Fitting a nanobody to the helices and loop of a sigma factor

How do you cover a greasy patch of protein while satisfying the charges around it? That is the problem posed by our target, an RNA polymerase sigma-70 factor of the ECF subfamily from Nocardioidaceae. Its helices present aromatic and aliphatic side chains among mostly acidic neighbours, with a loop alongside.

Here is the target: MSTANLSDPDLRRLLVRAATGDVEAFLDFYDATCAVTWRLELCRHGHADRAKDAVTRRYVGAWLHAAAQARSGLSARAWLLSLSPDLMPPLAWDDVARVGA

And here is the starting nanobody: AVQLQASGGGFVQPGGSLRLSCAASGFSIRSYTVGWFRQAPGKEREFVSYIFPSIGNSYYEDSVKGRFTISRDNSKNTVYLQMNSLRAEDTATYYCAAGPLFTFSLSETNYQYWGQGTQVTVSS

Every structure and binding effect I describe is computed, not measured. Numbering runs sequentially along each chain, with no antibody scheme. We rank a series of candidates, each made from the running best and compared with it.

We begin with S58T/S105V, in CDR2 and CDR3, which is predicted to bind less tightly than the start. Binder S58 only grazes target K52, and binder S105 has no lasting partner, yet the variant cannot be placed reliably on the target. The contacts offer no explanation, and we cannot separate the two substitutions.

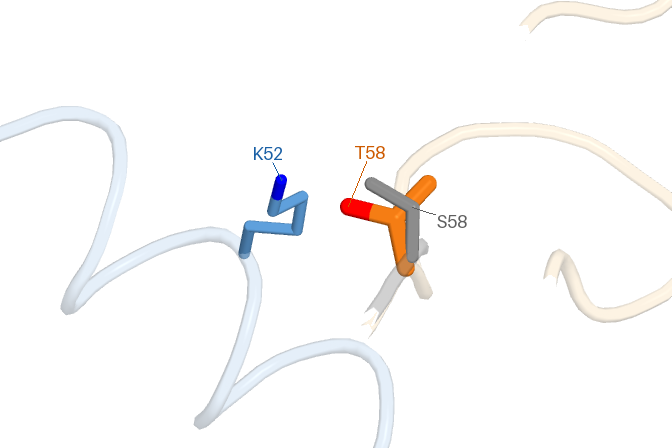
S58T is overlaid on the earlier pose near target K52, with the old side chain gray, the new one orange and the target blue. These views use one predicted model apiece and draw its polar contacts as dashes; the description keeps to bonds found in a majority of the models.

What I55N produces, in CDR2, is weaker predicted binding. Isoleucine rests against target Y30 and T56, whereas asparagine leaves the binding geometry uncertain. A polar amide is probably a poor replacement for hydrocarbon on that surface.

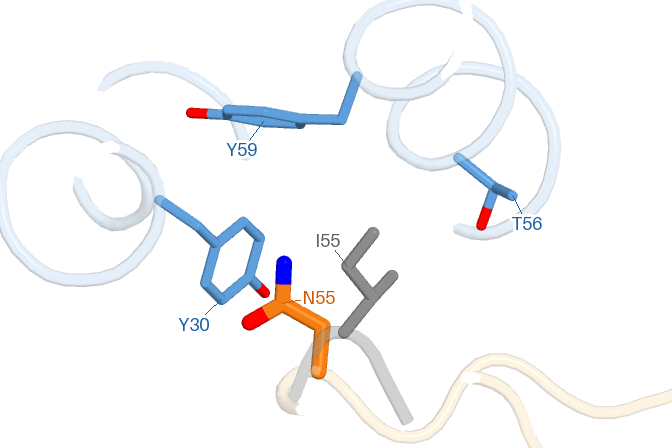
I55N is laid onto the earlier pose beside target Y30, T56 and Y59.

The computed outcome of Y50F, also in CDR2, is a less stable complex. Only a hydroxyl disappears, but no dependable pose emerges. The tyrosine has no steady target contact in the starting design, so the cause is unclear.

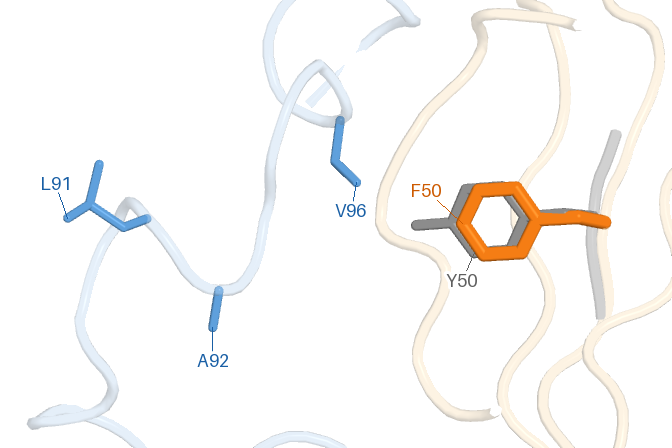
Y50F is shown with target L91, A92 and V96.

Against the target, the CDR1 candidate R30S is predicted to perform worse than the running best. Arginine forms salt bridges with target E24, D28 and D31 and leans on L27; with serine, the placement becomes doubtful. Serine presumably lacks both the charge and the reach for this acidic stretch.

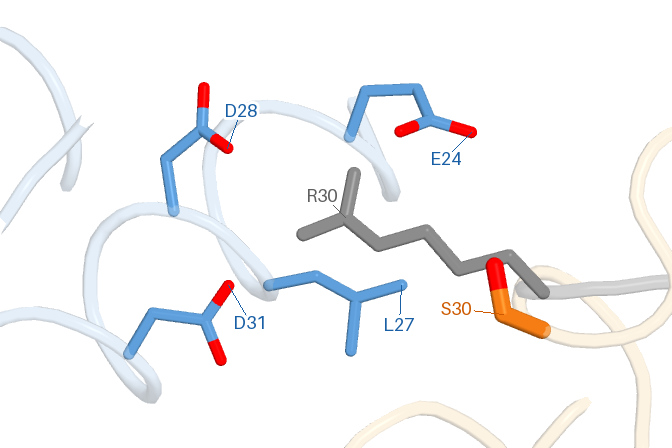
R30S is superimposed on the earlier pose with target E24, L27, D28 and D31.

L106V, in CDR3, is expected to bind about as well as the running best. Neither side chain holds a steady contact. Elsewhere, binder R30 and G56 gain hydrogen bonds to target L27 and K52 respectively, while binder P53 loses its packing against L27. The start remains our running best.

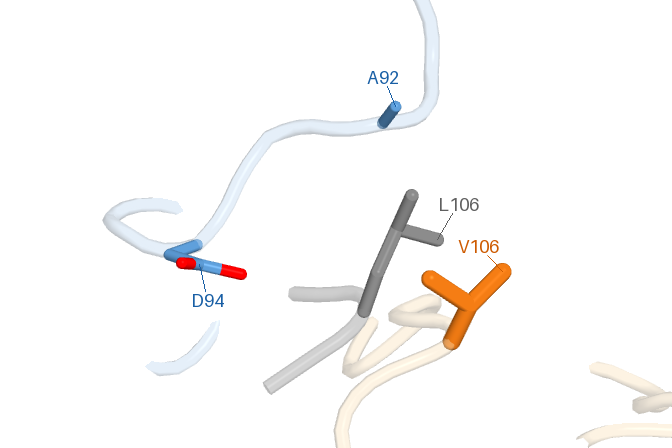
L106V appears near target A92 and D94.

What N57Y/F104M produces is far tighter predicted binding. In CDR2, asparagine touches target K52 and hydrogen-bonds to T56; tyrosine instead lies against T56 and L91. In CDR3, phenylalanine contacts target V60 and V96; methionine contacts V60, P89 and L91, and its backbone hydrogen-bonds to that of W93. Binder I55 also gains target Y59, although binder R30 loses its bridge to D28 and binder P53 its packing on L27.

Both new residues link a target helix to the loop, which may explain the gain, though neither can take the credit alone. The pair is carried forward.

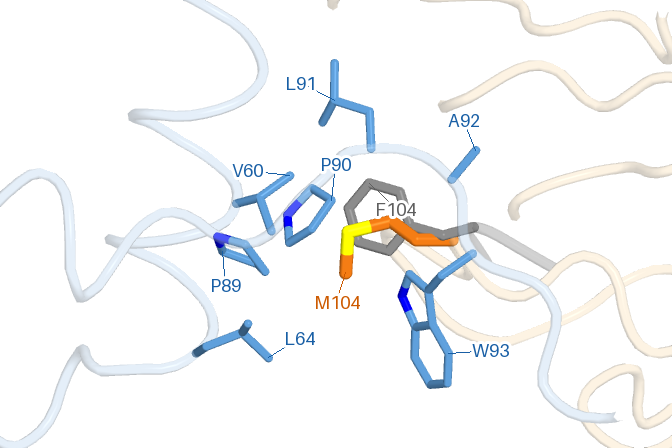
F104M is shown among target V60, L64 and P89 through W93.

The modelled outcome of M104G is a destabilized complex. Glycine merely brushes target D94, giving up methionine's packing and the backbone bond to W93. The side chain may both fill space and hold CDR3 in position.

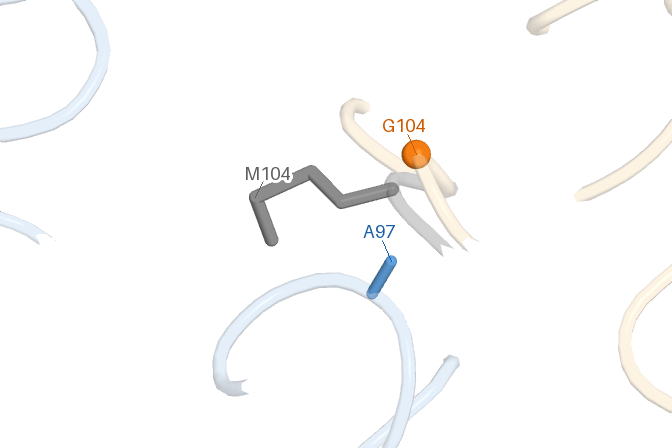
M104G appears near target A97, with the old binder laid onto the new pose.

Back in CDR1, S31N is predicted to perform on par with the running best. Asparagine keeps serine's contact with target V23 and adds a hydrogen bond to E24, while binder R30 slips off target L27. An exposed hydrogen bond competes with water and may bring little, and serine stays.

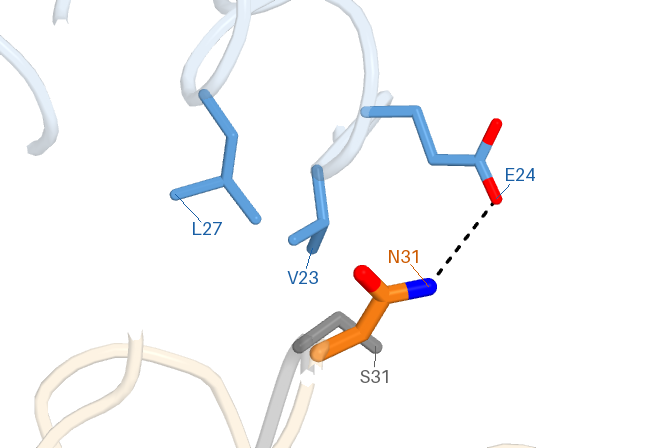
S31N is shown beside target V23, E24 and L27.

S105V, now on its own, is expected to bind far less tightly. In the running best, this CDR3 serine sits against target W93 and hydrogen-bonds to D95. Valine yields no trustworthy pose, plausibly because it puts a branched hydrocarbon where a carboxylate needs a hydrogen-bond donor.

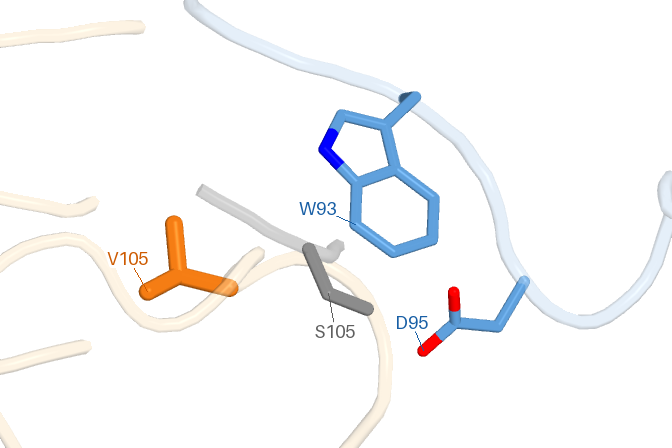
S105V is overlaid on the earlier pose with target W93 and D95.

What I55F produces is much weaker modelled binding. Isoleucine nestles among target Y30, K52, T56 and Y59; phenylalanine retains only Y30 and T56. Binder S54 also loses target Y30, and binder M104 loses V60, suggesting that the larger ring disturbs the surrounding fit.

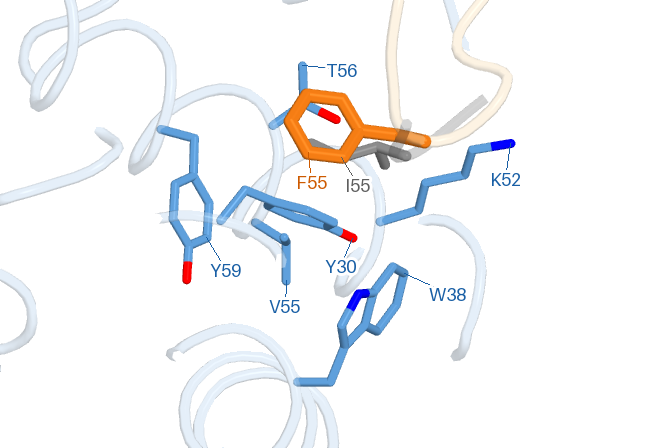
I55F is shown among target Y30, W38, K52, V55, T56 and Y59.

Next door in CDR2, the predicted outcome of G56A is a less stable complex. Both residues only skim target K52, so contacts do not explain it. Perhaps this turn needs a backbone shape that glycine adopts more easily.

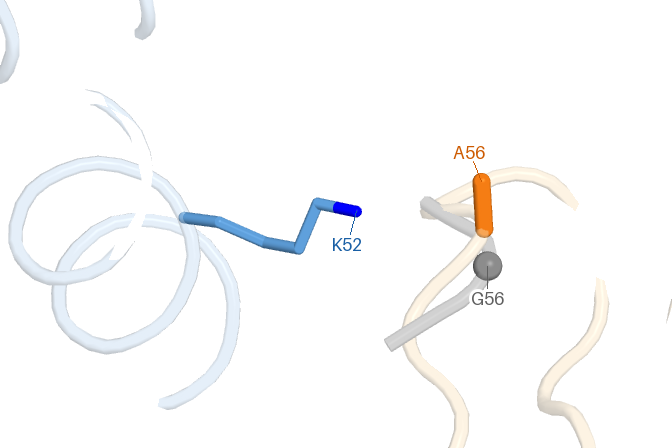
G56A appears beside target K52.

Against the target, S31H is predicted to perform better than the running best. Histidine keeps target V23 and adds a hydrogen bond to E24, while binder R30 loses target L27. Asparagine makes those same changes without a gain, so the bond alone is unlikely to be the reason; the ring may simply fit better. We carry S31H forward.

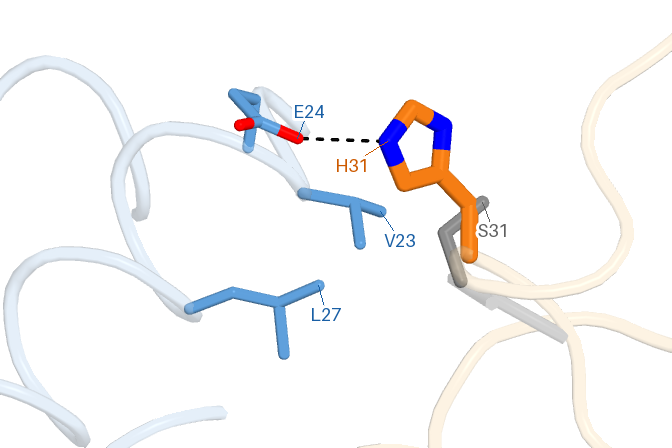
S31H is shown with target V23, E24 and L27.

P53S, in CDR2, is expected to bind more tightly than the running best. Proline hardly reaches target L27, and serine has no steady partner, so any benefit seems indirect. Binder R30 and H31 both settle onto target L27, and R30 switches its salt bridge from E24 to D31. Meanwhile, binder S54 and I55 lose target Y30 and Y59 respectively. Removing proline's constraint may let the loops reseat, and this candidate becomes the running best.

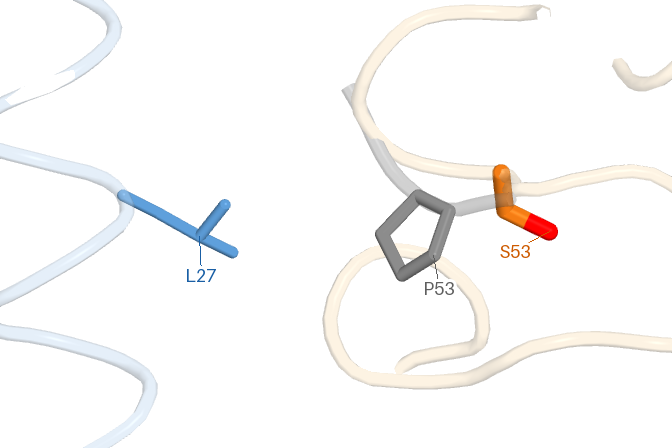
P53S appears near target L27.

What L101Y produces, in CDR3, is far weaker computed binding. Leucine tucks against target V23, F26 and W63. Tyrosine keeps those partners and adds L27, but binder S105 loses its hydrogen bond to target D95. The bulkier, more polar side chain may suit this greasy patch poorly and shift the rest of CDR3.

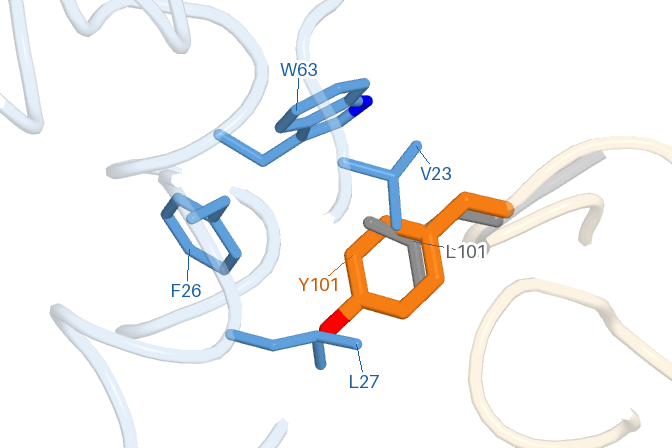
L101Y is shown among target V23, F26, L27 and W63.

The predicted outcome of H31R/I55F is a much less stable complex. Histidine rests on target V23 and L27; arginine keeps V23 but trades L27 for a salt bridge with E24. Phenylalanine touches target Y30 and T56, just as isoleucine does here, so the contacts reveal little. I55F is the likelier culprit, given its earlier result alone, but we cannot judge the arginine separately.

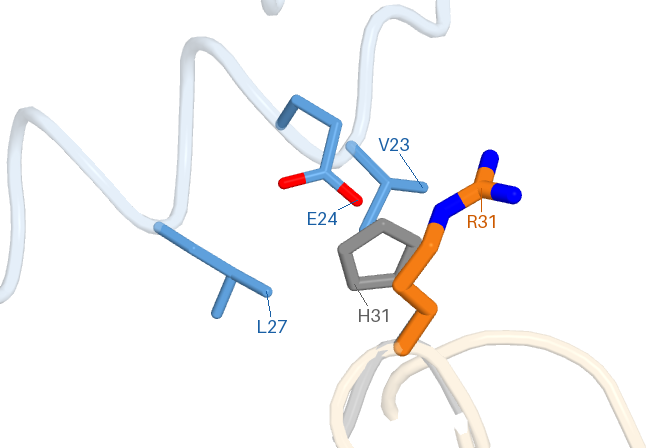
H31R appears beside target V23, E24 and L27.

Against the target, R30K is expected to perform worse than the running best. Arginine lies along target L27 and pairs with D31, whereas lysine just grazes L27 and makes no bridge. Charge alone seems insufficient without arginine's reach and broad guanidinium group.

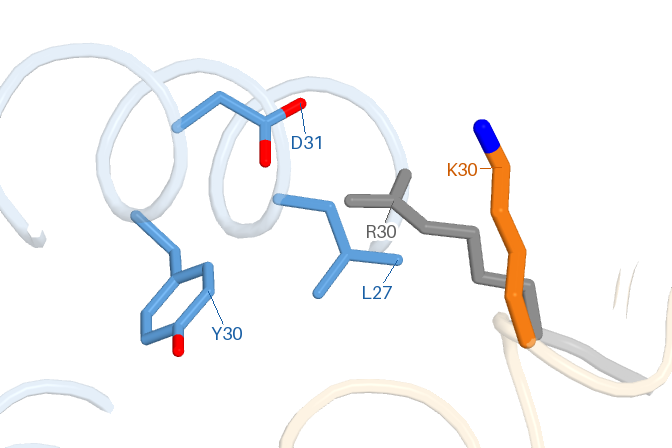
R30K is shown with target L27, Y30 and D31.

The I55F/L106R candidate is predicted to bind far less tightly than the running best. Phenylalanine keeps target Y30 and exchanges T56 for Y59. Binder L106 by now lies against target W93, their backbones hydrogen-bonded; arginine gives that up for a salt bridge with D94, and binder S105 loses its bond to D95. CDR3 may be pulled out of place, though I55F alone could account for the drop.

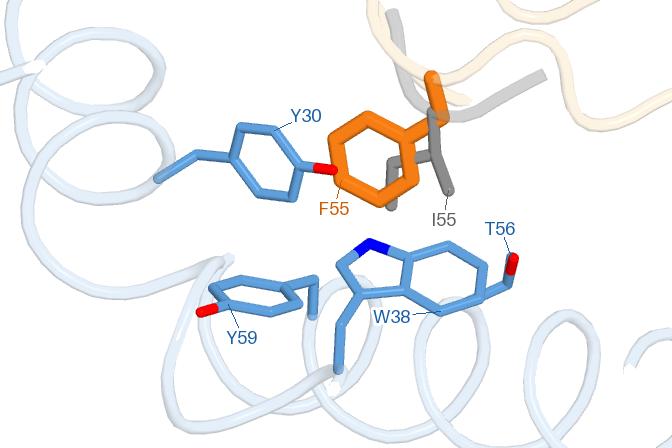
I55F appears among target Y30, W38, T56 and Y59.

What F102V/L106V produces, in CDR3, is much weaker modelled binding. Binder F102 sits among target F26, Y59, V60 and W63, and binder L106 holds W93; with both valines, no reliable pose is found. Valine is probably too small to replace the ring in that aromatic cluster. L106V was neutral earlier, but that was before the leucine engaged W93, so either substitution may contribute.

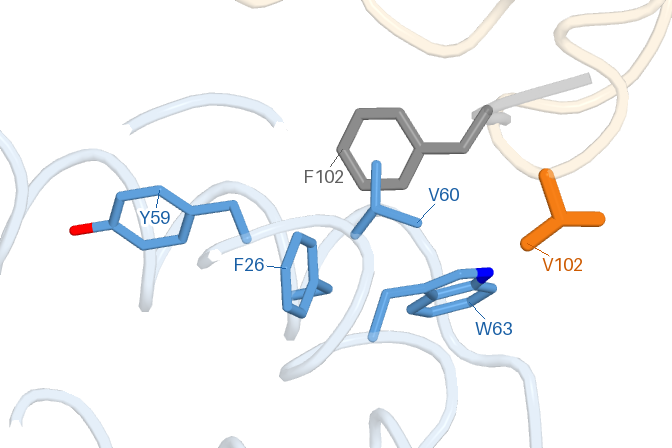
F102V is laid onto the earlier pose with target F26, Y59, V60 and W63.

Our overall best is therefore S31H/P53S/N57Y/F104M. It is predicted to bind far more tightly than the start, and its interface is modelled with confidence.

Here is its sequence: AVQLQASGGGFVQPGGSLRLSCAASGFSIRHYTVGWFRQAPGKEREFVSYIFSSIGYSYYEDSVKGRFTISRDNSKNTVYLQMNSLRAEDTATYYCAAGPLFTMSLSETNYQYWGQGTQVTVSS

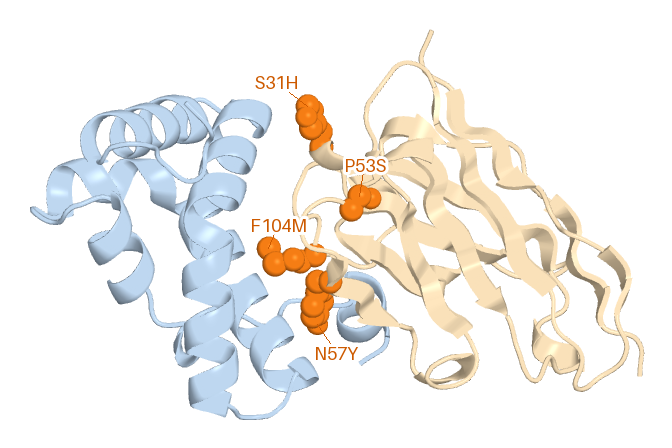
The whole final complex is shown with the target pale blue, the binder pale orange and the S31H/P53S/N57Y/F104M side chains as orange spheres.

So what does this target want from a binder? The predictions favor a hydrophobic centre, with leucine at binder position 101 and phenylalanine at 102 covering target F26 and W63, and isoleucine at 55 against target Y30 and T56. They favor tyrosine at 57 together with methionine at 104, both reaching target L91, followed by a small hydrogen-bond donor at 105 for target D95 and leucine at 106 along target W93. At the acidic edge, they favor arginine at binder position 30 and histidine at 31. In support, they prefer serine to proline at 53, and keep tyrosine at 50 and glycine at 56.

They argue against aromatic rings at binder positions 55 and 101, a polar amide at 55, valine at 105, serine or lysine at 30, and stripping away the side chain at 104. Shrinking 102 is probably costly too. And an added salt bridge or hydrogen bond is no guarantee of tighter predicted binding, because the fit on the greasy patch seems to come first.